User: What surface does this 88-residue minibinder cover on its target, a CoA-binding domain protein?

Target: MRDIEKILNSMQNIAIVGLSPSQTKPSHFVSKYLQDLGYKVYPIYPKEDFILSEKVYRNLKEIPFEIDTVVMFRKADFANKLFEDLLIKKIKNFWMQLGIINNEIMQKCQKYGINCVQDCCIKIELQKKENYD

Starting binder: NRRARRLLRRVLRLLPSERARRFVRRNFDERVRRFRRRGGASERELLTRRFVRQLALRLWAGYLIEKGDDDDNEEEIEIFRAFFEAVQ

Folding the sequences together gives this model.
């Protein structure tokens, strides 16, 4: 089973790194789509108190709930800074969105048993899955 | 590839700024070579309008990420969203 399929079949509580408050930004409208489908979304962003009616956290470790999936809308090298937090929070799924490529982190995720996807839009992949289901 | 470049030029006209167009153009050939090295795309597939549009979408998304939120242009982002929806 591909990592895309493993993530889409198991994700429930999703932290979104770089979730912009601007409705037109991809990070926002993709996260809204996830929220509309019933996924629990936890915004991580350096500003604002609330985005998509959810409390905004400044980093992954601040979130006091279990998170199974992290979706990132930040520069590829931010994934290097984030990786230790993925391990600390026992994150099962890491998704680097469309336009983000970090092969080093892909290899690290594979080594540590974290399902990992890069350069893919989670909204597009969910839409494909809905068409087959 | 000459056919793929012609298709790319048509897509580039949809981009709202010269900065975005230069970023996409500059990185397009390298991204095509990467796909070929992975053995994931046939030559016929690489020449399709769908493939070129999908690749341009990925490059434009990367440009918006590299640019960051502080220099956002709402018109540019709205055109990106329209392009995103059309490339499905």

Expert: It covers a hydrophobic patch around target Phe29, Leu98 and Ile124, bordered by charged residues such as Lys25, Asp119 and Lys123. All structures and effects on binding here come from a prediction model, not from laboratory measurement.

User: Binder Phe80 rests on target Pro26. What happens to binding if I introduce F80M?

Expert: Predicted binding decreases, and no reliable pose emerges. A flexible methionine may cover the proline less well than a flat ring.

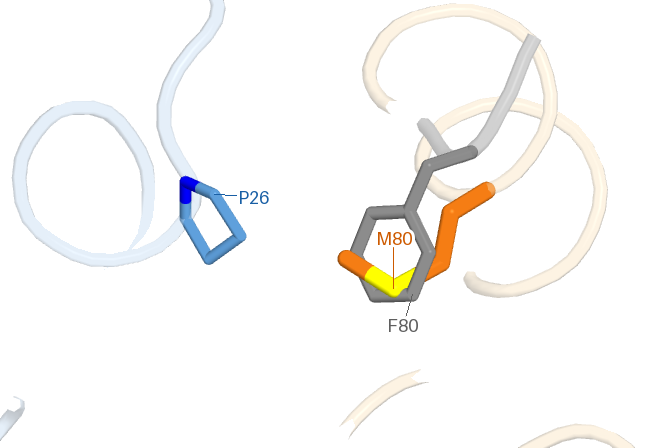
F80M beside target Pro26, with the old side chain gray, the new one orange and the target blue. Here and below, any dashes link polar atoms that lie close in one sampled model; a bond that most other predictions lack is treated as absent in the text.

User: Binder Arg31 touches target Ile101 and forms a salt bridge with Asp119, while binder Asn73, in a loop, has no steady partner. What if we go with R31Y and N73D?

Expert: Binding is expected to weaken. The placement is uncertain, and neither mutation can be blamed alone.

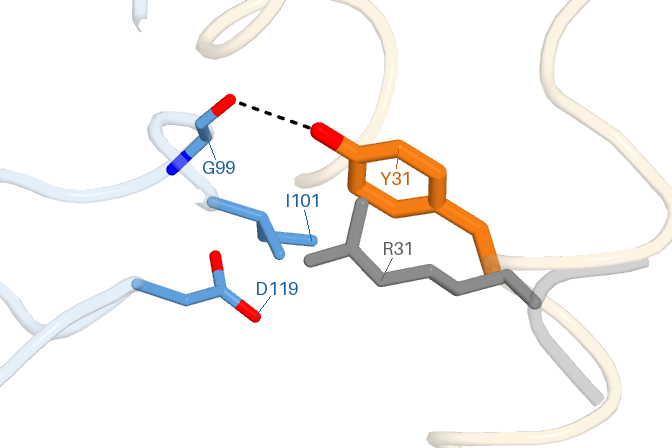
R31Y near target Gly99, Ile101 and Asp119.

User: Binder Ile65, in helix 3, contacts target Phe73, Arg74, Lys75 and Ile100. Does I65N strengthen or weaken the complex?

Expert: It weakens the modelled complex, leaving no dependable pose. A polar amide probably suits the greasy parts of those residues poorly.

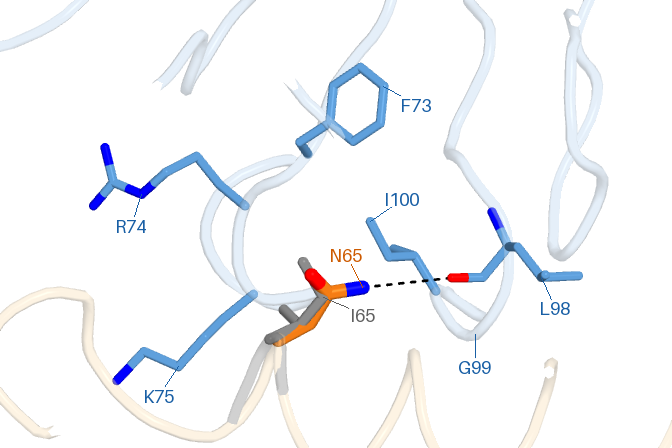
I65N among target Phe73, Arg74, Lys75 and Ile100.

User: Binder Arg58 lies on target Leu98 and grips Asp119 by its charge and backbone. Binder Asp69 pairs with target Lys25 and hydrogen-bonds to Tyr45. Tag R58Y with D69Y: better, worse or tie.

Expert: Worse, by prediction, with the binding mode unresolved. Removing the charges behind both salt bridges is a plausible cause.

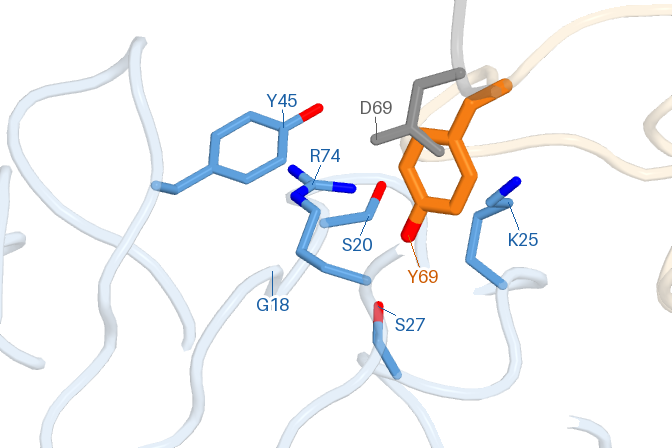
D69Y laid onto the earlier pose, near target Lys25, Tyr45 and Arg74.

User: Binder Glu85, in helix 4, forms a salt bridge with target Lys123. What happens if I introduce E85Q?

Expert: Computed binding decreases, with no trustworthy pose. Glutamine is similar in size but neutral, suggesting that the negative charge matters.

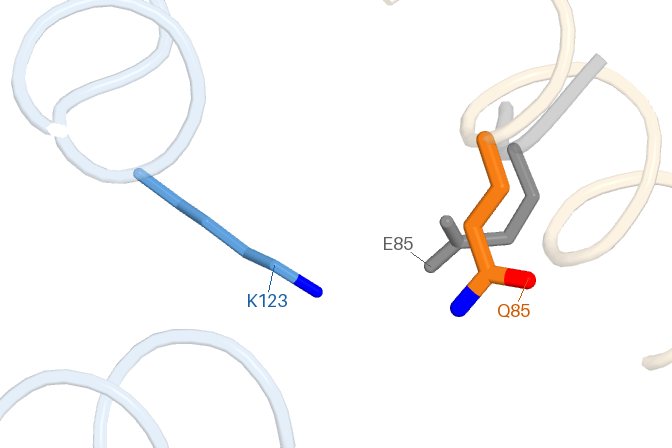
E85Q laid onto the earlier pose, beside target Lys123.

User: Binder Ala61 touches target Leu98, and binder Asp72 pairs with target Lys25. What if we go with A61V and D72Q?

Expert: Predicted binding gets weaker, and the new contacts are uncertain. Crowding at Leu98 or the lost charge could be responsible.

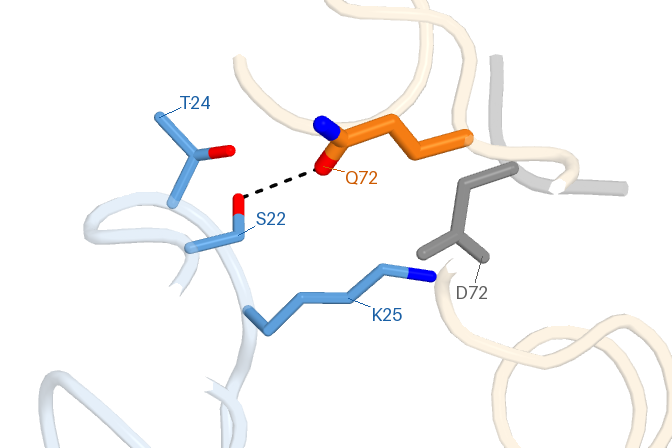
D72Q near target Ser22, Thr24 and Lys25.

User: Does D69W, replacing the binder's partner for target Lys25 and Tyr45, strengthen or weaken the complex?

Expert: It weakens it in the model, which finds no convincing placement. Tryptophan is bulky and cannot form the salt bridge, so this loop position probably needs a small acid.

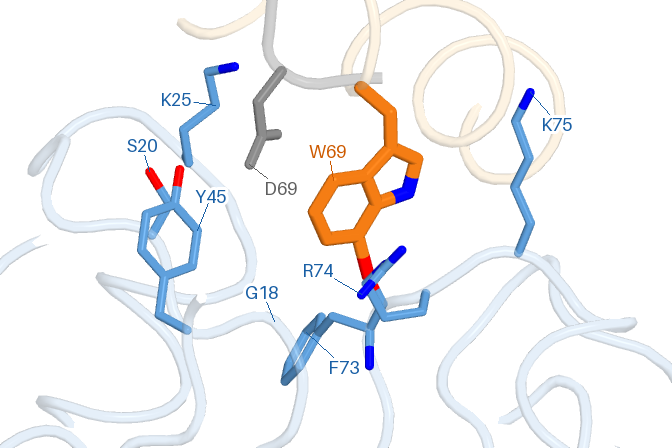
D69W among target Lys25, Tyr45, Phe73 and Arg74.

User: Is R31I better, worse or a tie, given the binder arginine's contacts with target Ile101 and Asp119?

Expert: A predicted tie, so the start remains the running best. Binder Ile31 makes no steady contact, but binder Arg34 now leans on target Ile101, which may compensate.

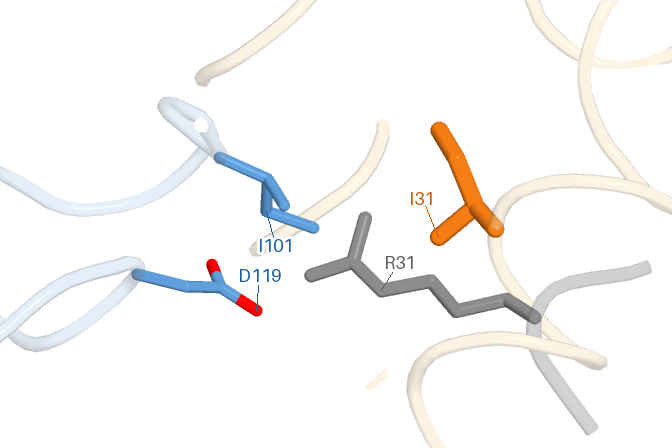
R31I beside target Ile101 and Asp119.

User: I'm planning F80W, changing the binder ring that covers target Pro26. What happens to binding?

Expert: It is predicted to decrease, with no clear pose. Since methionine also loses, the site seems to favor phenylalanine's particular size and shape.

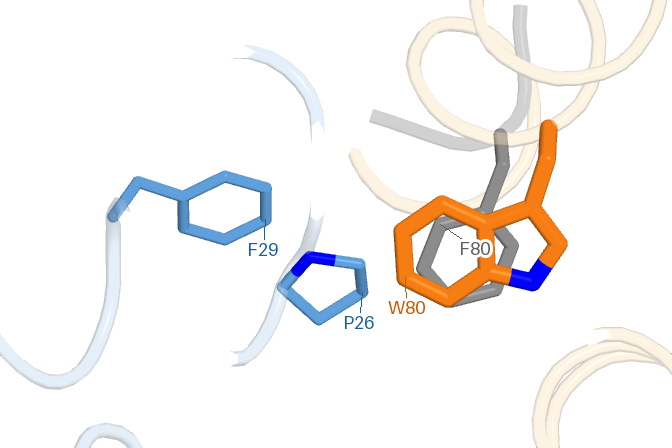
F80W near target Pro26 and Phe29.

User: Binder Ile65 sits against the target's Phe73 loop, and binder Glu78 against target Thr24. What if we go with I65G and E78L?

Expert: Modelled binding gets weaker, and the interface is unresolved. Glycine removes the side chain and may loosen helix 3, though E78L could contribute too.

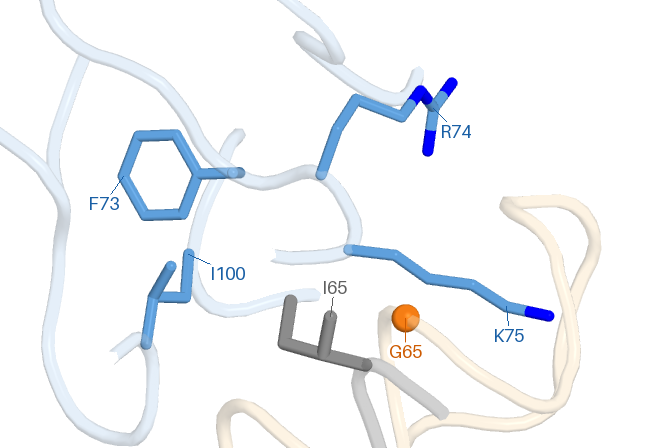
I65G laid onto the earlier pose, near target Phe73, Arg74, Lys75 and Ile100.

User: Does R31K, keeping a positive charge by target Ile101 and Asp119, strengthen or weaken the complex?

Expert: It weakens the predicted complex and gives no reliable pose. Charge alone seems insufficient, and the contacts don't explain why isoleucine is tolerated while lysine is not.

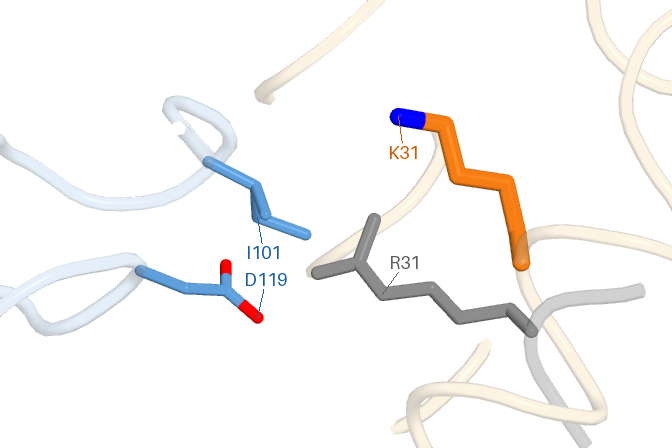
R31K beside target Ile101 and Asp119.

User: Binder Ile77 touches target Thr24 and Lys25, and binder Glu85 pairs with target Lys123. Tag I77W with E85D: better, worse or tie.

Expert: A computed tie, so neither mutation is kept. Binder Trp77 also reaches target Pro26, and binder Glu74 gains a hydrogen bond to target Ser22. However, the shorter Asp85 only grazes target Lys123, and binder Ile65 and Asp72 lose some packing. Gains and losses may cancel.

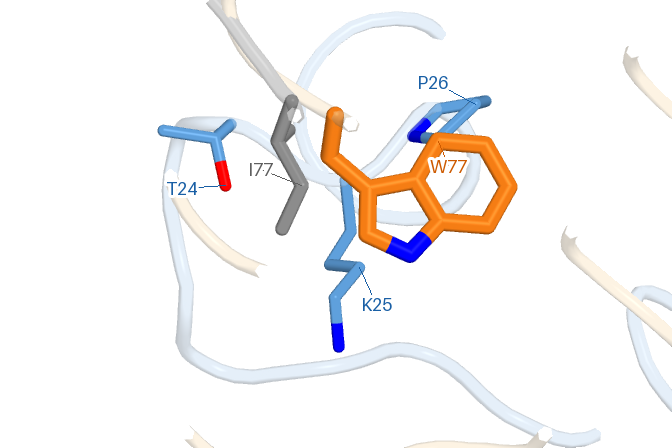
I77W beside target Thr24, Lys25 and Pro26.

User: Binder Ile65 and Glu66 both touch target Lys75. What happens if I introduce I65V and E66F?

Expert: Expected binding decreases, with no settled placement. Valine may underfill the site, or phenylalanine may suit the nearby lysine less well than an acid does.

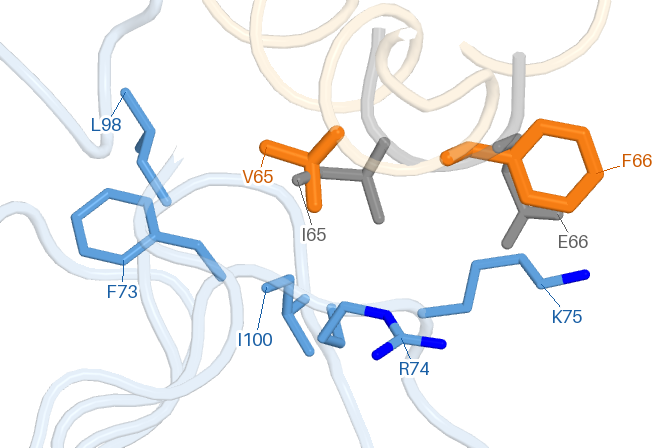
I65V and E66F near target Phe73, Arg74, Lys75 and Ile100.

User: Binder Arg34 just brushes target Ile101, and binder Ala61 meets target Leu98. What if we go with R34L and A61W?

Expert: Predicted binding gets weaker, without a dependable pose. Both designs that enlarge Ala61 lose, hinting at tight space, but each carries a second mutation.

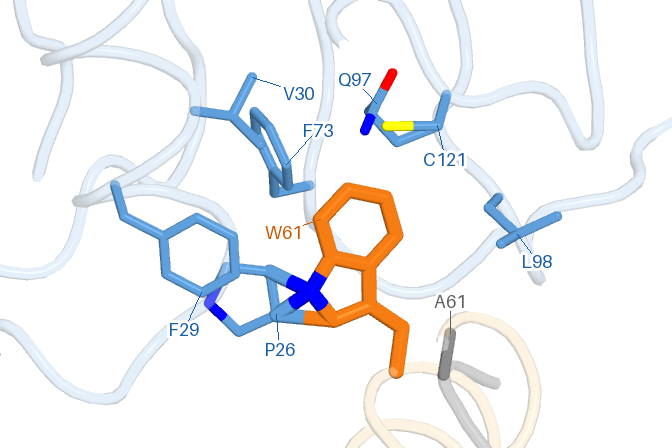
A61W among target Phe29, Phe73, Leu98 and Cys121.

User: Does combining R31K, by target Ile101 and Asp119, with I65V, by target Phe73 and Ile100, strengthen or weaken the complex?

Expert: It weakens the computed complex, leaving its geometry uncertain. R31K already loses alone, so this says little about valine.

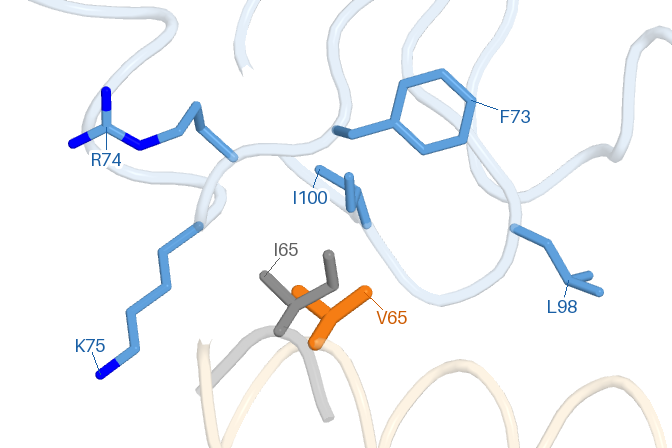
I65V near target Phe73, Arg74, Lys75 and Ile100.

User: Binder Arg38, in helix 2, skims target Asn103, while binder Ile77, in helix 4, lies on target Thr24 and Lys25. Tag R38Q with I77N: better, worse or tie.

Expert: Far better in the prediction, and this design becomes the running best. Binder Asn77 stays against target Thr24, and binder Gln38 lightly touches target Asp119.

Nearby contacts rearrange. Binder Arg31 and Arg58 lose their salt bridges to target Asp119, Arg31 hydrogen-bonds to the backbone of target Gly99, and binder Arg34 settles against target Ile101 and Gln118. Thinning a cluster of arginines may ease repulsion, and asparagine may suit the polar Thr24 loop, but neither mutation is isolated.

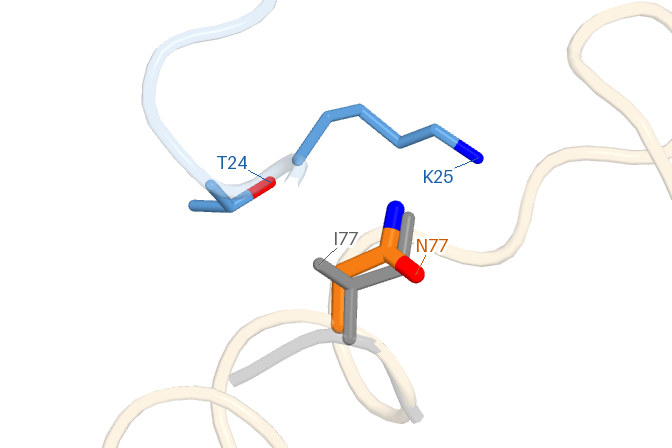
I77N beside target Thr24 and Lys25.

User: In that design, binder Arg34 contacts target Ile101 and Gln118 and forms a salt bridge with Asp119. What happens if I add R34V?

Expert: Predicted binding increases, making this the running best. Binder Val34 keeps the contact with target Ile101, binder Gln38 hydrogen-bonds to the backbone of target Gln118, and binder Arg58 again rests against target Asp119. Binder Leu64 and Asp69 lose packing against target Pro26 and Tyr45, respectively. A compact hydrophobic residue probably matches Ile101 while leaving Gln38 room to reach the strand.

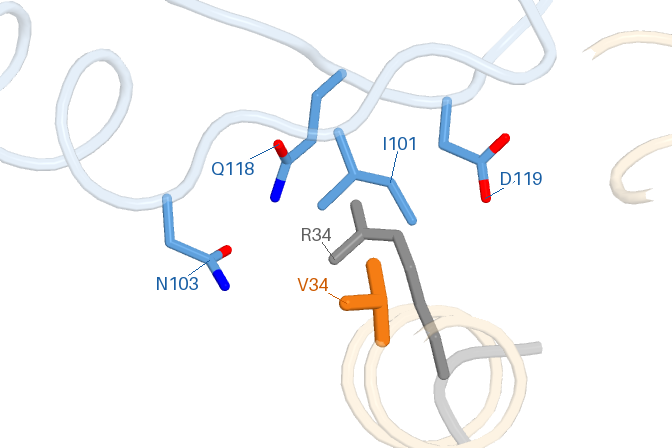
R34V near target Ile101, Asn103, Gln118 and Asp119.

User: Which design is best overall?

Expert: The one carrying R34V, R38Q and I77N, which is predicted to bind far better than the start.

Final binder: NRRARRLLRRVLRLLPSERARRFVRRNFDERVRVFRRQGGASERELLTRRFVRQLALRLWAGYLIEKGDDDDNEEENEIFRAFFEAVQ

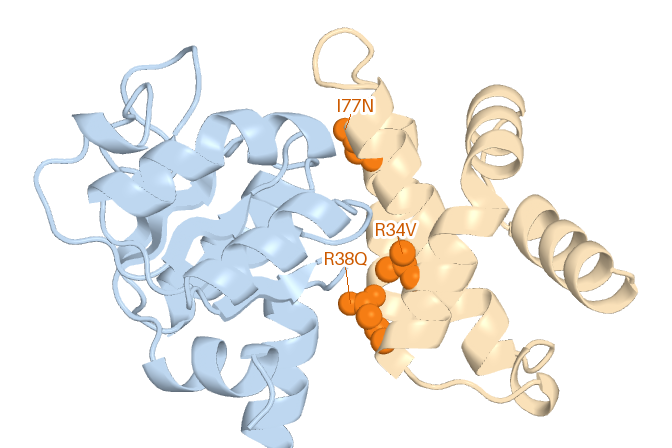
The final complex, with the target pale blue, the binder pale orange and the side chains that differ from the start as orange spheres.

User: What does this target want from a binder?

Expert: The predictions favor a hydrophobic center, with binder Leu57, Ala61 and Phe84 around target Leu98, binder Ile65 against target Phe73 and Ile100, and binder Phe80 on target Pro26. Around it, they favor acids facing the lysines: binder Asp69 and Asp72 at target Lys25, and binder Glu85 at target Lys123.

On binder helix 2, they favor a compact hydrophobic residue at 34, with Arg31 and Gln38 hydrogen-bonding to the target's backbone. Binder Asn77 adds a hydrogen bond to target Thr24, though its benefit is seen only together with Gln38.

They disfavor neutralizing binder positions 69 or 85, asparagine at 65, lysine at 31, and methionine or tryptophan at 80. Less certainly, they also disfavor added bulk at 61.